# Reshaping a nanobody against a bacterial DUF2203 protein

A phenylalanine on a loop is the lone aromatic residue in this site on a bacterial DUF2203 family protein. Around it lie helices with both aliphatic and charged side chains, and a second loop rich in glycine and aspartate.

Target sequence: MPFSDFRVFTIEEANALVPKIARLTERTQRRLDALGAPVDGDKDGLDDAARRIIETWARSVLVHGGQPKGVFTVDFRAPDPNLLWCWAPGERAICHRHFTWESFRDRVSISQRDDFWPGRN

Starting nanobody: QVQLVESGGALVQPGGSLRLSCAASGFTFPPLIMRWYRQAPGKEREWVAGMLVFSGRTSYEDSVKGRFTISRDDARNTVYLQMNSLKPEDTAVYYCNVFSNPSYWGQGTQVTVSS

In silico complex, binder last:
């Protein structure tokens, strides 16, 4: 799938998907927790298993139209082509955004009126 | 660029304590798995301790159980190894390893336990 074909989400559409993304992420975290403790000494085998679990999560996020970023963070394409709604585990709704040329750590609150964007709703 | 920098290694007498630190930068914290390894002169590198980050489950090599504790401070992007009741056989270079797909290694910090 070409990346230029990512689904565009209004903030309401992204918010409607958050419960599903959160459940996928929680299941993935439980699968990681079910890996054997590193007492086996087989670092490469454990790392390979963890990588496969994360890649399955990433594919599931892509199927729903999200863009997996870093470990368990997700961006959603906004109607403004320069803007991404962003989500991290524990967030109950979309409450942050960043520009497409920025990283997740540079994200700002959607309600930040004085610095970036007048808030609505 | 991902960087792991270990510190806190020192010369200490048997029975003493040290806390090693591993400061991380350049990747999205926290990683999935955090580990400590050590390598004594003339020996292969061996696993010492590990943590599965999302559960907090820890594990230890038998010879260090009850004496060493792995922990973390997410606000400082730092992994720790508290080492108590140190013995001469704990003398080694200690290495931090994290897996955040891929895995990364630090440069090591020297711990010497000697009278």
């Amino acid at each position: 799938m070409p990346f230029s074909d990512f689904r565009v989400f209004t903030i309401e559409e992204a918010n409607a998907l958050v419960p599903k993304i959160a459940r996928l992420t929680e299941r993935t975290q439980r699968r990681l927790d079910a890996l054997g403790a590193p007492v086996d000494g087989d670092k490469d085998g454990l790392d390979d298993a963890a990588r496969r679990i994360i890649e399955t999560w990433a594919r599931s996020v892509l199927v729903h139209g999200g863009q997996p970023k870093g470990v368990f963070t997700v961006d959603f394409r906004a109607p403004d082509p320069n803007l991404l709604w962003c989500w991290a585990p524990g967030e109950r709704a979309i409450c942050h955004r960043h520009f497409t040329w920025e990283s997740f750590r540079d994200r700002v609150s959607i309600s930040q009126r004085d610095d970036f964007w007048p808030g609505r709703n | 660029q991902v960087q792991l920098v270990e510190s806190g290694g020192a010369l200490v007498q048997p029975g003493g304590s040290l806390r090693l630190s591993c400061a991380a930068s350049g990747f999205t914290f926290p990683p999935l798995i955090m580990r400590w390894y050590r390598q004594a002169p003339g020996k292969e590198r061996e696993w010492v301790a590990g943590m599965l980050v999302f559960s907090g489950r820890t594990s230890y090599e038998d010879s260090v159980k009850g004496r060493f504790t792995i922990s973390r401070d997410d606000a400082r992007n730092t992994v720790y190894l508290q080492m108590n009741s140190l013995k001469p056989e704990d003398t080694a270079v200690y290495y931090c390893n994290v897996f955040s797909n891929p895995s990364y290694w630090g440069q090591g910090t020297q711990v010497t336990v000697s009278s």

All structures and outcomes here are model predictions, not experimental results. Residues are numbered sequentially along each chain, without an antibody numbering scheme. Each mutant is compared with the baseline, the best design so far, which is initially the starting nanobody.

## 1. p.Phe54His

Binder Phe54, in CDR2, rests against target Phe72. Built from the baseline, the histidine mutant is predicted to bind neither more strongly nor more weakly.

His54 lies against target Gln29 instead, apparently trading one contact for another of similar worth. The baseline keeps Phe54.

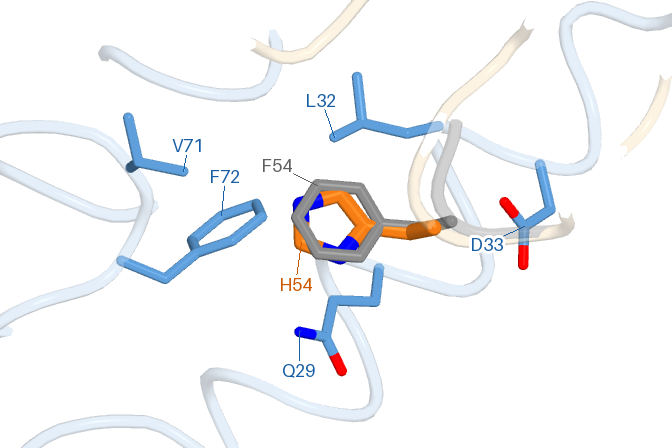
Binder p.Phe54His, with the old side chain in gray, the new one in orange, and target Gln29, Asp33 and Phe72 in blue. In every panel, a dashed line is a polar contact in that particular model; the text counts only contacts that most of the models share.

## 2. p.Arg57Val

In CDR2, Arg57 hydrogen-bonds to the backbone of target Asp33 and touches target Ala37. With valine here, predicted binding appears diminished.

Val57 still meets Ala37, but its side chain cannot donate a hydrogen bond, which probably explains the loss. The bond from binder Ser103 to target Lys43 also disappears. Arg57 stays.

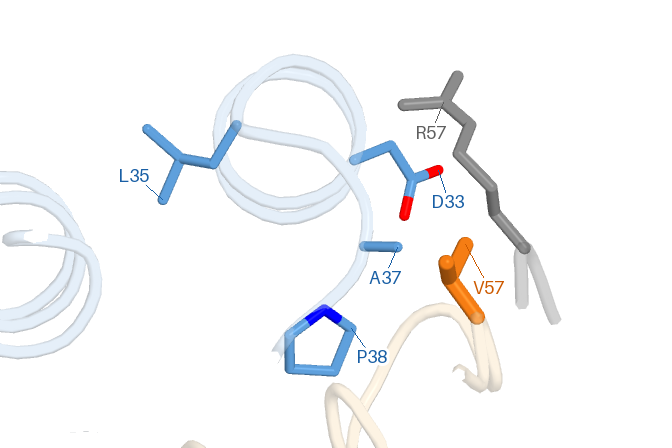
Binder p.Arg57Val beside target Asp33, Leu35, Ala37 and Pro38.

## 3. p.Leu52Thr + p.Phe54Asp + p.Thr58Ile + p.Phe99Leu

In CDR2, Leu52 touches target Pro38, Phe54 touches target Phe72, and Thr58 has no steady partner. Phe99 in CDR3 lies across target Asp47, Ala50 and Arg51. The resulting mutant is a far looser predicted binder than the baseline.

It has no reliable placement on the target and is dropped. Shrinking several hydrophobic side chains together may be responsible, but none can be singled out.

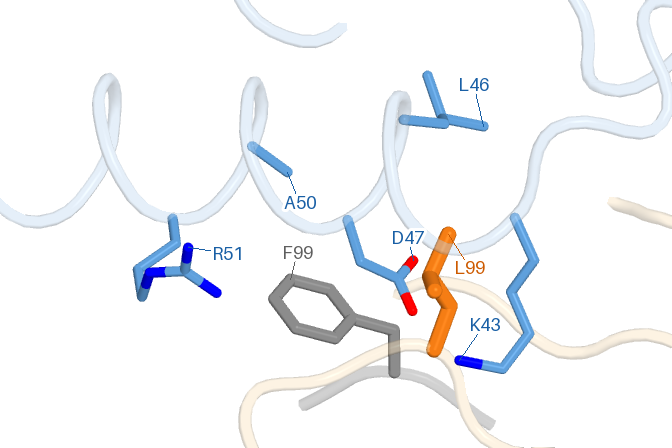
Binder p.Phe99Leu, overlaid on the earlier pose, near target Asp47, Ala50 and Arg51.

## 4. p.Leu32Gly + p.Ile33Asn + p.Gly50Asp + p.Ser100Asn

In CDR1, Leu32 contacts target Ile54 and Val71, and Ile33 contacts target Leu46. Gly50 in CDR2 and Ser100 in CDR3 only graze target Pro38 and Val71, respectively. For predicted binding, this set is very harmful.

The pose becomes uncertain, and the baseline stands. Stripping nonpolar surface from CDR1 is a plausible cause, though the other substitutions could also contribute.

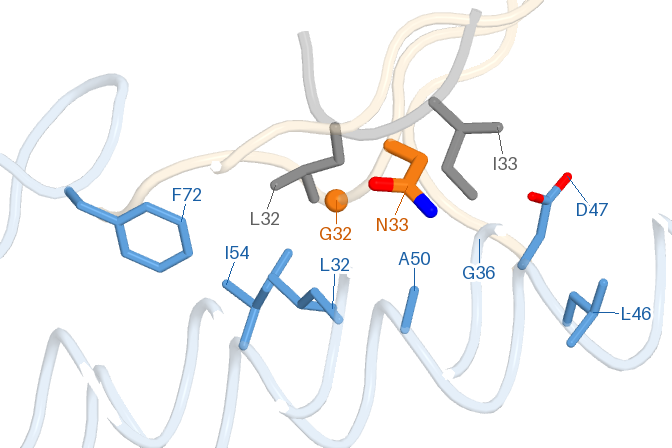
Binder p.Leu32Gly + p.Ile33Asn with target Leu32, Leu46, Ile54 and Phe72.

## 5. p.Phe54Glu + p.Ser55Asn + p.Ser100Gly + p.Ser103Ala

Binder Phe54 and Ser55 meet target Phe72 and Asp33, respectively. In CDR3, Ser100 brushes target Val71 and Ser103 hydrogen-bonds to target Lys43. Think of this combination as a large downgrade to computed binding.

No dependable complex emerges, and the set is discarded. A new negative charge near target Asp33 might be unfavorable, but this mutant does not isolate it.

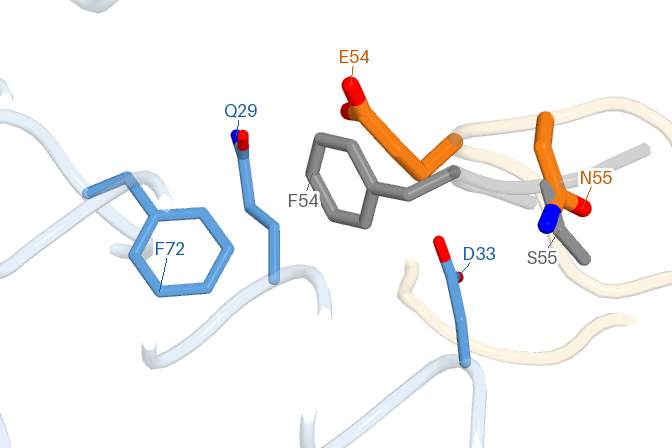
Binder p.Phe54Glu + p.Ser55Asn, overlaid on the earlier pose, with target Gln29, Asp33 and Phe72.

## 6. p.Ser55Tyr

The small CDR2 residue Ser55 sits against target Asp33. Checked by computation, tyrosine looks like a major downgrade.

The mutant settles into no clear pose. There is probably too little room for a ring against this target helix, and Ser55 remains.

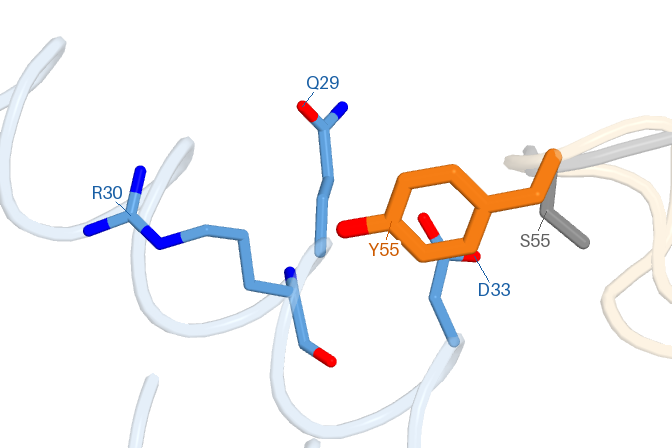
Binder p.Ser55Tyr, overlaid on the earlier pose, with target Gln29, Arg30 and Asp33.

## 7. p.Leu32Met

Binder Leu32 spans target Ile54 and Val71. The methionine mutant, built from the baseline, is the weaker predicted binder.

Met32 keeps the Ile54 contact but loses Val71. Elsewhere, framework Trp47 gains a hydrogen bond to the backbone of target Pro38, and binder Phe54 reaches target Leu32. Despite those gains, a flexible, unbranched chain seems to suit this hydrophobic patch less well. Leucine is retained.

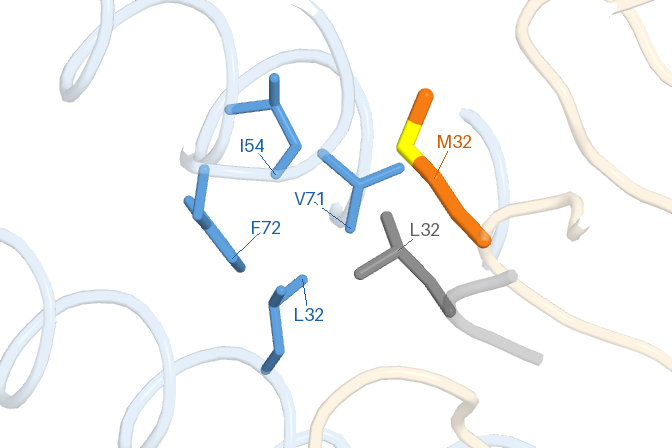
Binder p.Leu32Met among target Leu32, Ile54, Val71 and Phe72.

## 8. p.Arg35Tyr + p.Ser59Ile + p.Phe99Trp + p.Asn101Gln

Arg35 in CDR1 forms a salt bridge with target Asp47 while lying against the like-charged target Lys43. Ser59 in CDR2 skims target Ala37, Pro38 and Val39. In CDR3, Phe99 covers target Asp47, Ala50 and Arg51, and Asn101 touches that same arginine. With these substitutions, modelled binding appears greatly diminished.

The new contacts cannot be trusted. Losing the salt bridge while adding bulk may be the problem, and the baseline is unchanged.

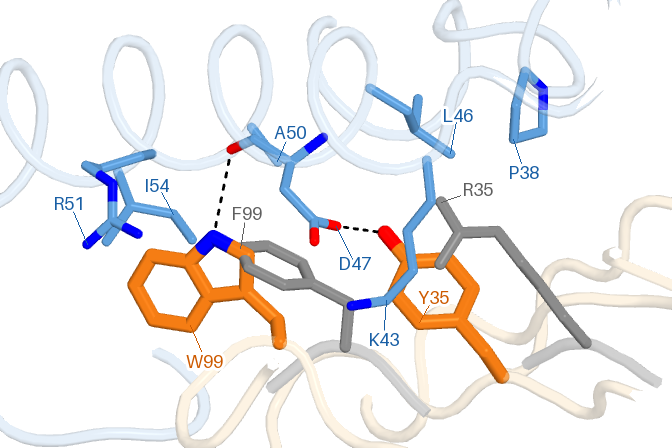
Binder p.Arg35Tyr + p.Phe99Trp with target Lys43, Asp47, Ala50 and Arg51.

## 9. p.Leu32Trp

Here tryptophan replaces the CDR1 leucine that touches target Ile54 and Val71. The result is predicted to bind far more loosely than the baseline.

No convincing pose is found, perhaps because the indole is too large. Together with the methionine result, this suggests that shape matters here as well as hydrophobicity. Binder Leu32 stays.

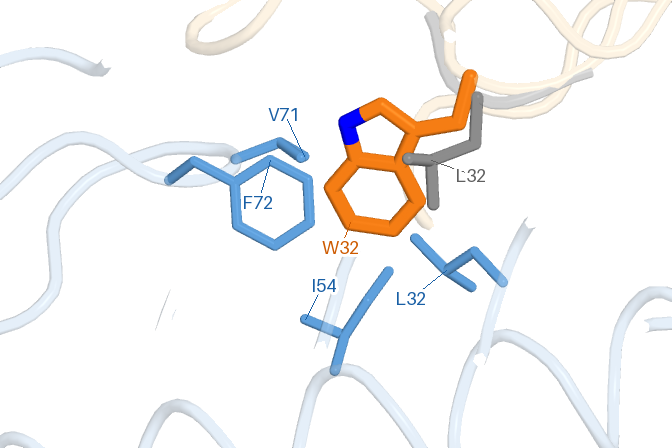
Binder p.Leu32Trp, overlaid on the earlier pose, with target Leu32, Ile54, Val71 and Phe72.

## 10. p.Ser59Asp

Binder Ser59 makes only glancing contact with target Ala37, Pro38 and Val39. For predicted binding, aspartate is harmful.

Asp59 presses against target Val39. A carboxylate likely pays to shed water beside this nonpolar residue, in a loop that is already acidic. Serine is kept.

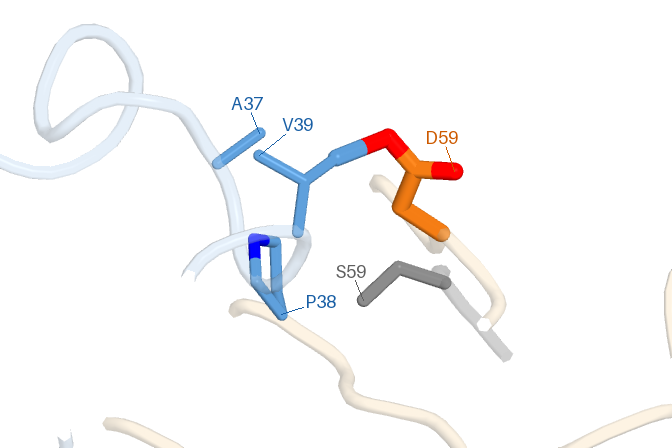
Binder p.Ser59Asp beside target Ala37, Pro38 and Val39.

## 11. p.Leu32Phe + p.Leu52Tyr + p.Ser55Ile + p.Phe99Gln

Binder Leu32 touches target Ile54 and Val71, while binder Leu52 and Ser55 touch target Pro38 and Asp33, respectively. Binder Phe99 meets target Asp47, Ala50 and Arg51. Think of this set as a steep downgrade to expected binding.

The mutant cannot be placed with confidence and is set aside. Crowding would fit the earlier results for rings at binder positions 32 and 55, but the individual effects are unresolved.

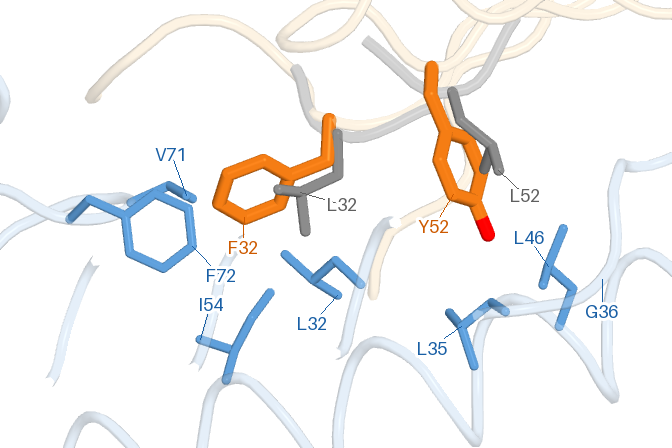
Binder p.Leu32Phe + p.Leu52Tyr, overlaid on the earlier pose, with target Leu32, Leu46, Ile54 and Val71.

## 12. p.Pro30Gly + p.Leu32Ile + p.Phe54His + p.Asn101Ser

Pro30 in CDR1 has no consistent target contact. Binder Leu32 meets target Ile54 and Val71, and binder Phe54 and Asn101 meet target Phe72 and Arg51, respectively. Checked by computation, the combination looks like an upgrade, and it becomes the baseline.

Ile32 preserves leucine's contacts. His54 nestles against target Gln29, Leu32 and Phe72, hydrogen-bonding to target Asp33 and the Gln29 backbone. Gly30 and Ser101 just graze target Val71 and Arg51, respectively. Binder Phe29 gains contact with target Gly70, while binder Leu52 leaves target Pro38.

Histidine's polar ring seems suited to this mixed surface. Yet it is neutral alone in mutant 1, so the gain appears to require one or more of its companions.

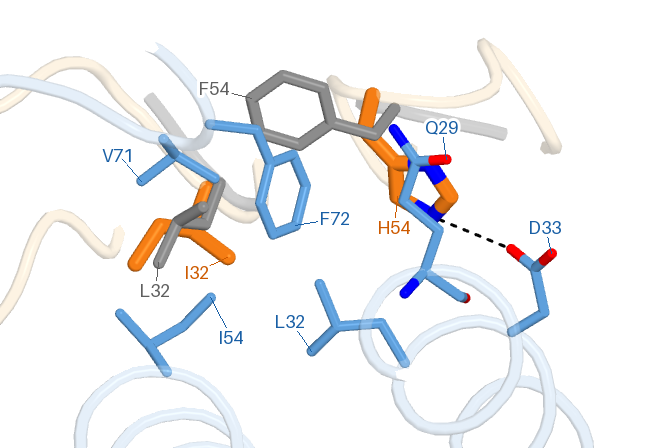
Binder p.Leu32Ile + p.Phe54His, with the old binder overlaid on the new pose, near target Gln29, Asp33, Ile54, Val71 and Phe72.

## 13. p.Gly30Ile

Binder Gly30 lightly touches target Val71. Built from the new baseline, the isoleucine mutant is the weaker predicted binder.

Ile30 makes the same faint contact, so contacts do not explain the loss. Glycine, which stays, may allow a CDR1 backbone shape that isoleucine resists.

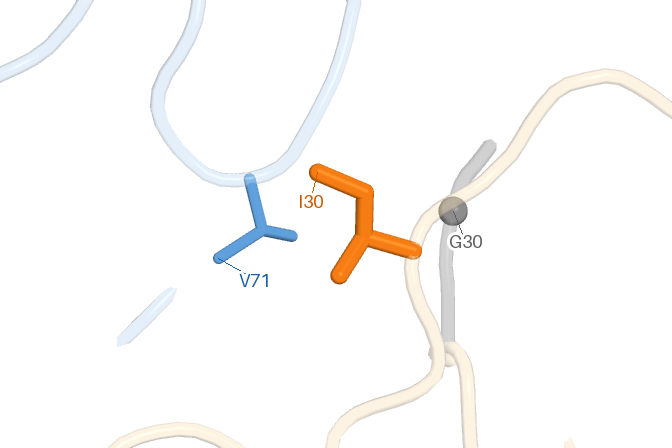
Binder p.Gly30Ile near target Val71.

## 14. p.Ile33Phe + p.Leu52Thr + p.His54Glu + p.Phe99Leu

Binder Ile33 now skims target Asp47 and Ala50, and binder Leu52 skims target Leu32 and Asp33. Binder His54 engages target Gln29, Leu32, Asp33 and Phe72, while binder Phe99 covers target Asp47, Ala50 and Arg51. With all four replaced, predicted binding appears essentially unaffected.

Phe33 reaches target Leu32, Pro38, Leu46 and Ala50, and Thr52 meets target Leu32. Glu54 bonds to target Gln29 and touches Phe72 but lacks the Asp33 bond. Leu99 retains only target Asp47.

Elsewhere, binder Arg35 leaves target Lys43 and bonds to the backbone of target Val39, framework Tyr37 bonds to target Asp40, and binder Ile32 loses target Val71. Gains and losses presumably cancel, and the baseline holds.

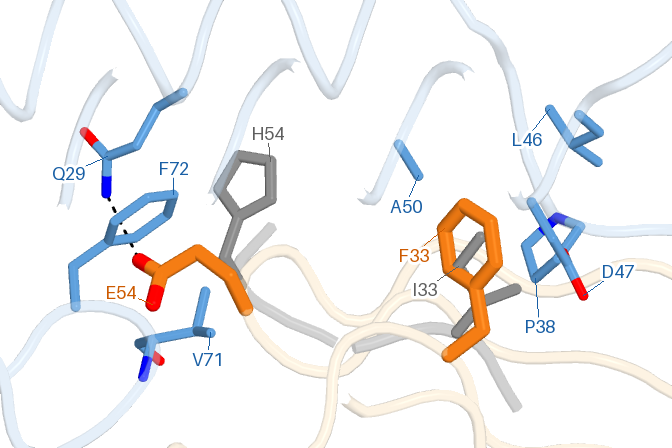
Binder p.Ile33Phe + p.His54Glu with target Gln29, Pro38, Leu46, Ala50 and Phe72.

## 15. p.Phe99Leu

This time only binder Phe99 changes, where it lies over target Asp47, Ala50 and Arg51. The result is a far tighter predicted binder and becomes the baseline.

Leu99 touches just Asp47, and binder Ile32 loses target Val71. Binder Arg35 again moves from target Lys43 to hydrogen-bond with the Val39 backbone, while binder Tyr37 rests against target Asp40 and bonds to it.

The smaller side chain probably lets the nanobody settle against the acidic loop and eases the repulsion between positive charges. Mutants 3 and 14 also carry leucine here, which suggests that other substitutions can mask its benefit.

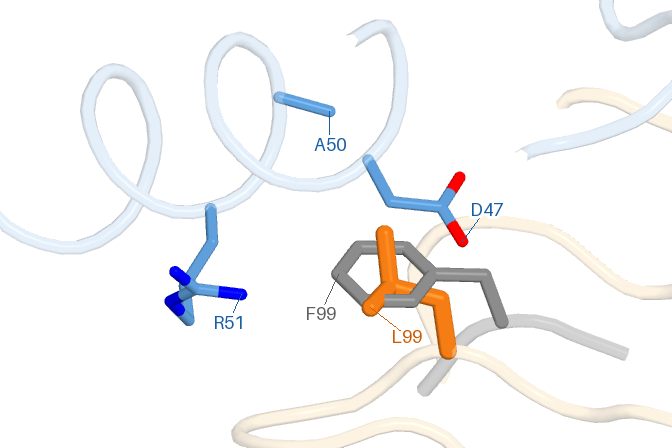
Binder p.Phe99Leu with target Asp47, Ala50 and Arg51.

## 16. p.Thr28Glu

Thr28 in CDR1 lies just within reach of target Lys69. For predicted binding, glutamate is inconsequential.

Glu28 remains on the fringe and forms no salt bridge, perhaps because both charges stay surrounded by water. Thr28 is kept.

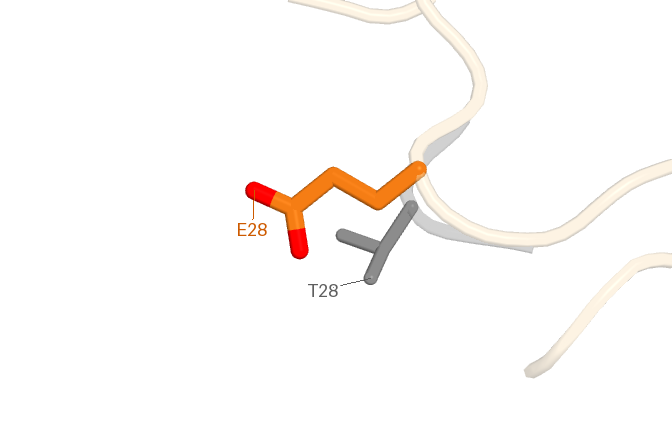
Binder p.Thr28Glu, with no target residue close enough to be drawn.

## What this target wants from a binder

The best design is mutant 15, carrying p.Pro30Gly + p.Leu32Ile + p.Phe54His + p.Phe99Leu + p.Asn101Ser. It is predicted to bind far better than the starting nanobody, with a confidently modelled interface.

Final nanobody: QVQLVESGGALVQPGGSLRLSCAASGFTFGPIIMRWYRQAPGKEREWVAGMLVHSGRTSYEDSVKGRFTISRDDARNTVYLQMNSLKPEDTAVYYCNVLSSPSYWGQGTQVTVSS

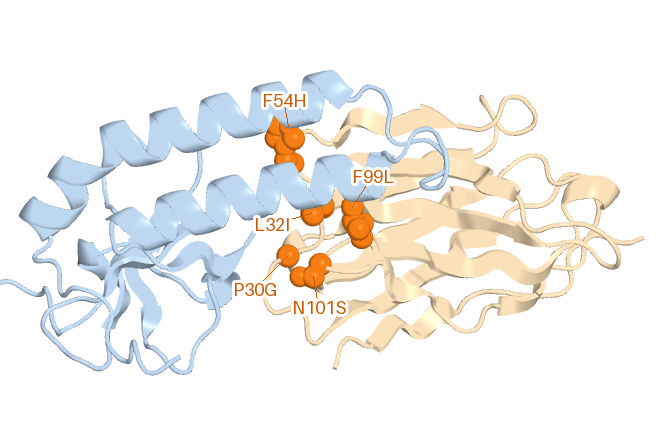
The whole final complex, with the target in pale blue, the binder in pale orange, and side chains that differ from the start as orange spheres.

The predictions favor hydrogen-bond donors along the target's acidic loop. Binder Arg35 bonds to the backbone of target Val39 and pairs with target Asp47, while binder Tyr37 bonds to target Asp40 and the Gly41 backbone. Binder Arg57 holds the target backbone at Asp33 and Gly36, and binder Ser59 holds it at Pro38. Framework Trp47 lies against target Val39 and Asp40.

On the nonpolar patches, they favor medium, branched side chains: binder Ile32 against target Ile54, and binder Leu52 against target Leu32 and Pro38. Binder Phe29 adds a ring against target Pro68, and binder His54 serves both target Phe72 and Asp33. The clearest single preference is leucine over phenylalanine at binder position 99.

In the binder, the predictions disfavor methionine or tryptophan at 32, tyrosine at 55, valine at 57, aspartate at 59, and isoleucine in place of glycine at 30. Overall, they reward a compact fit that brings polar groups to the target's loop more than they reward added bulk.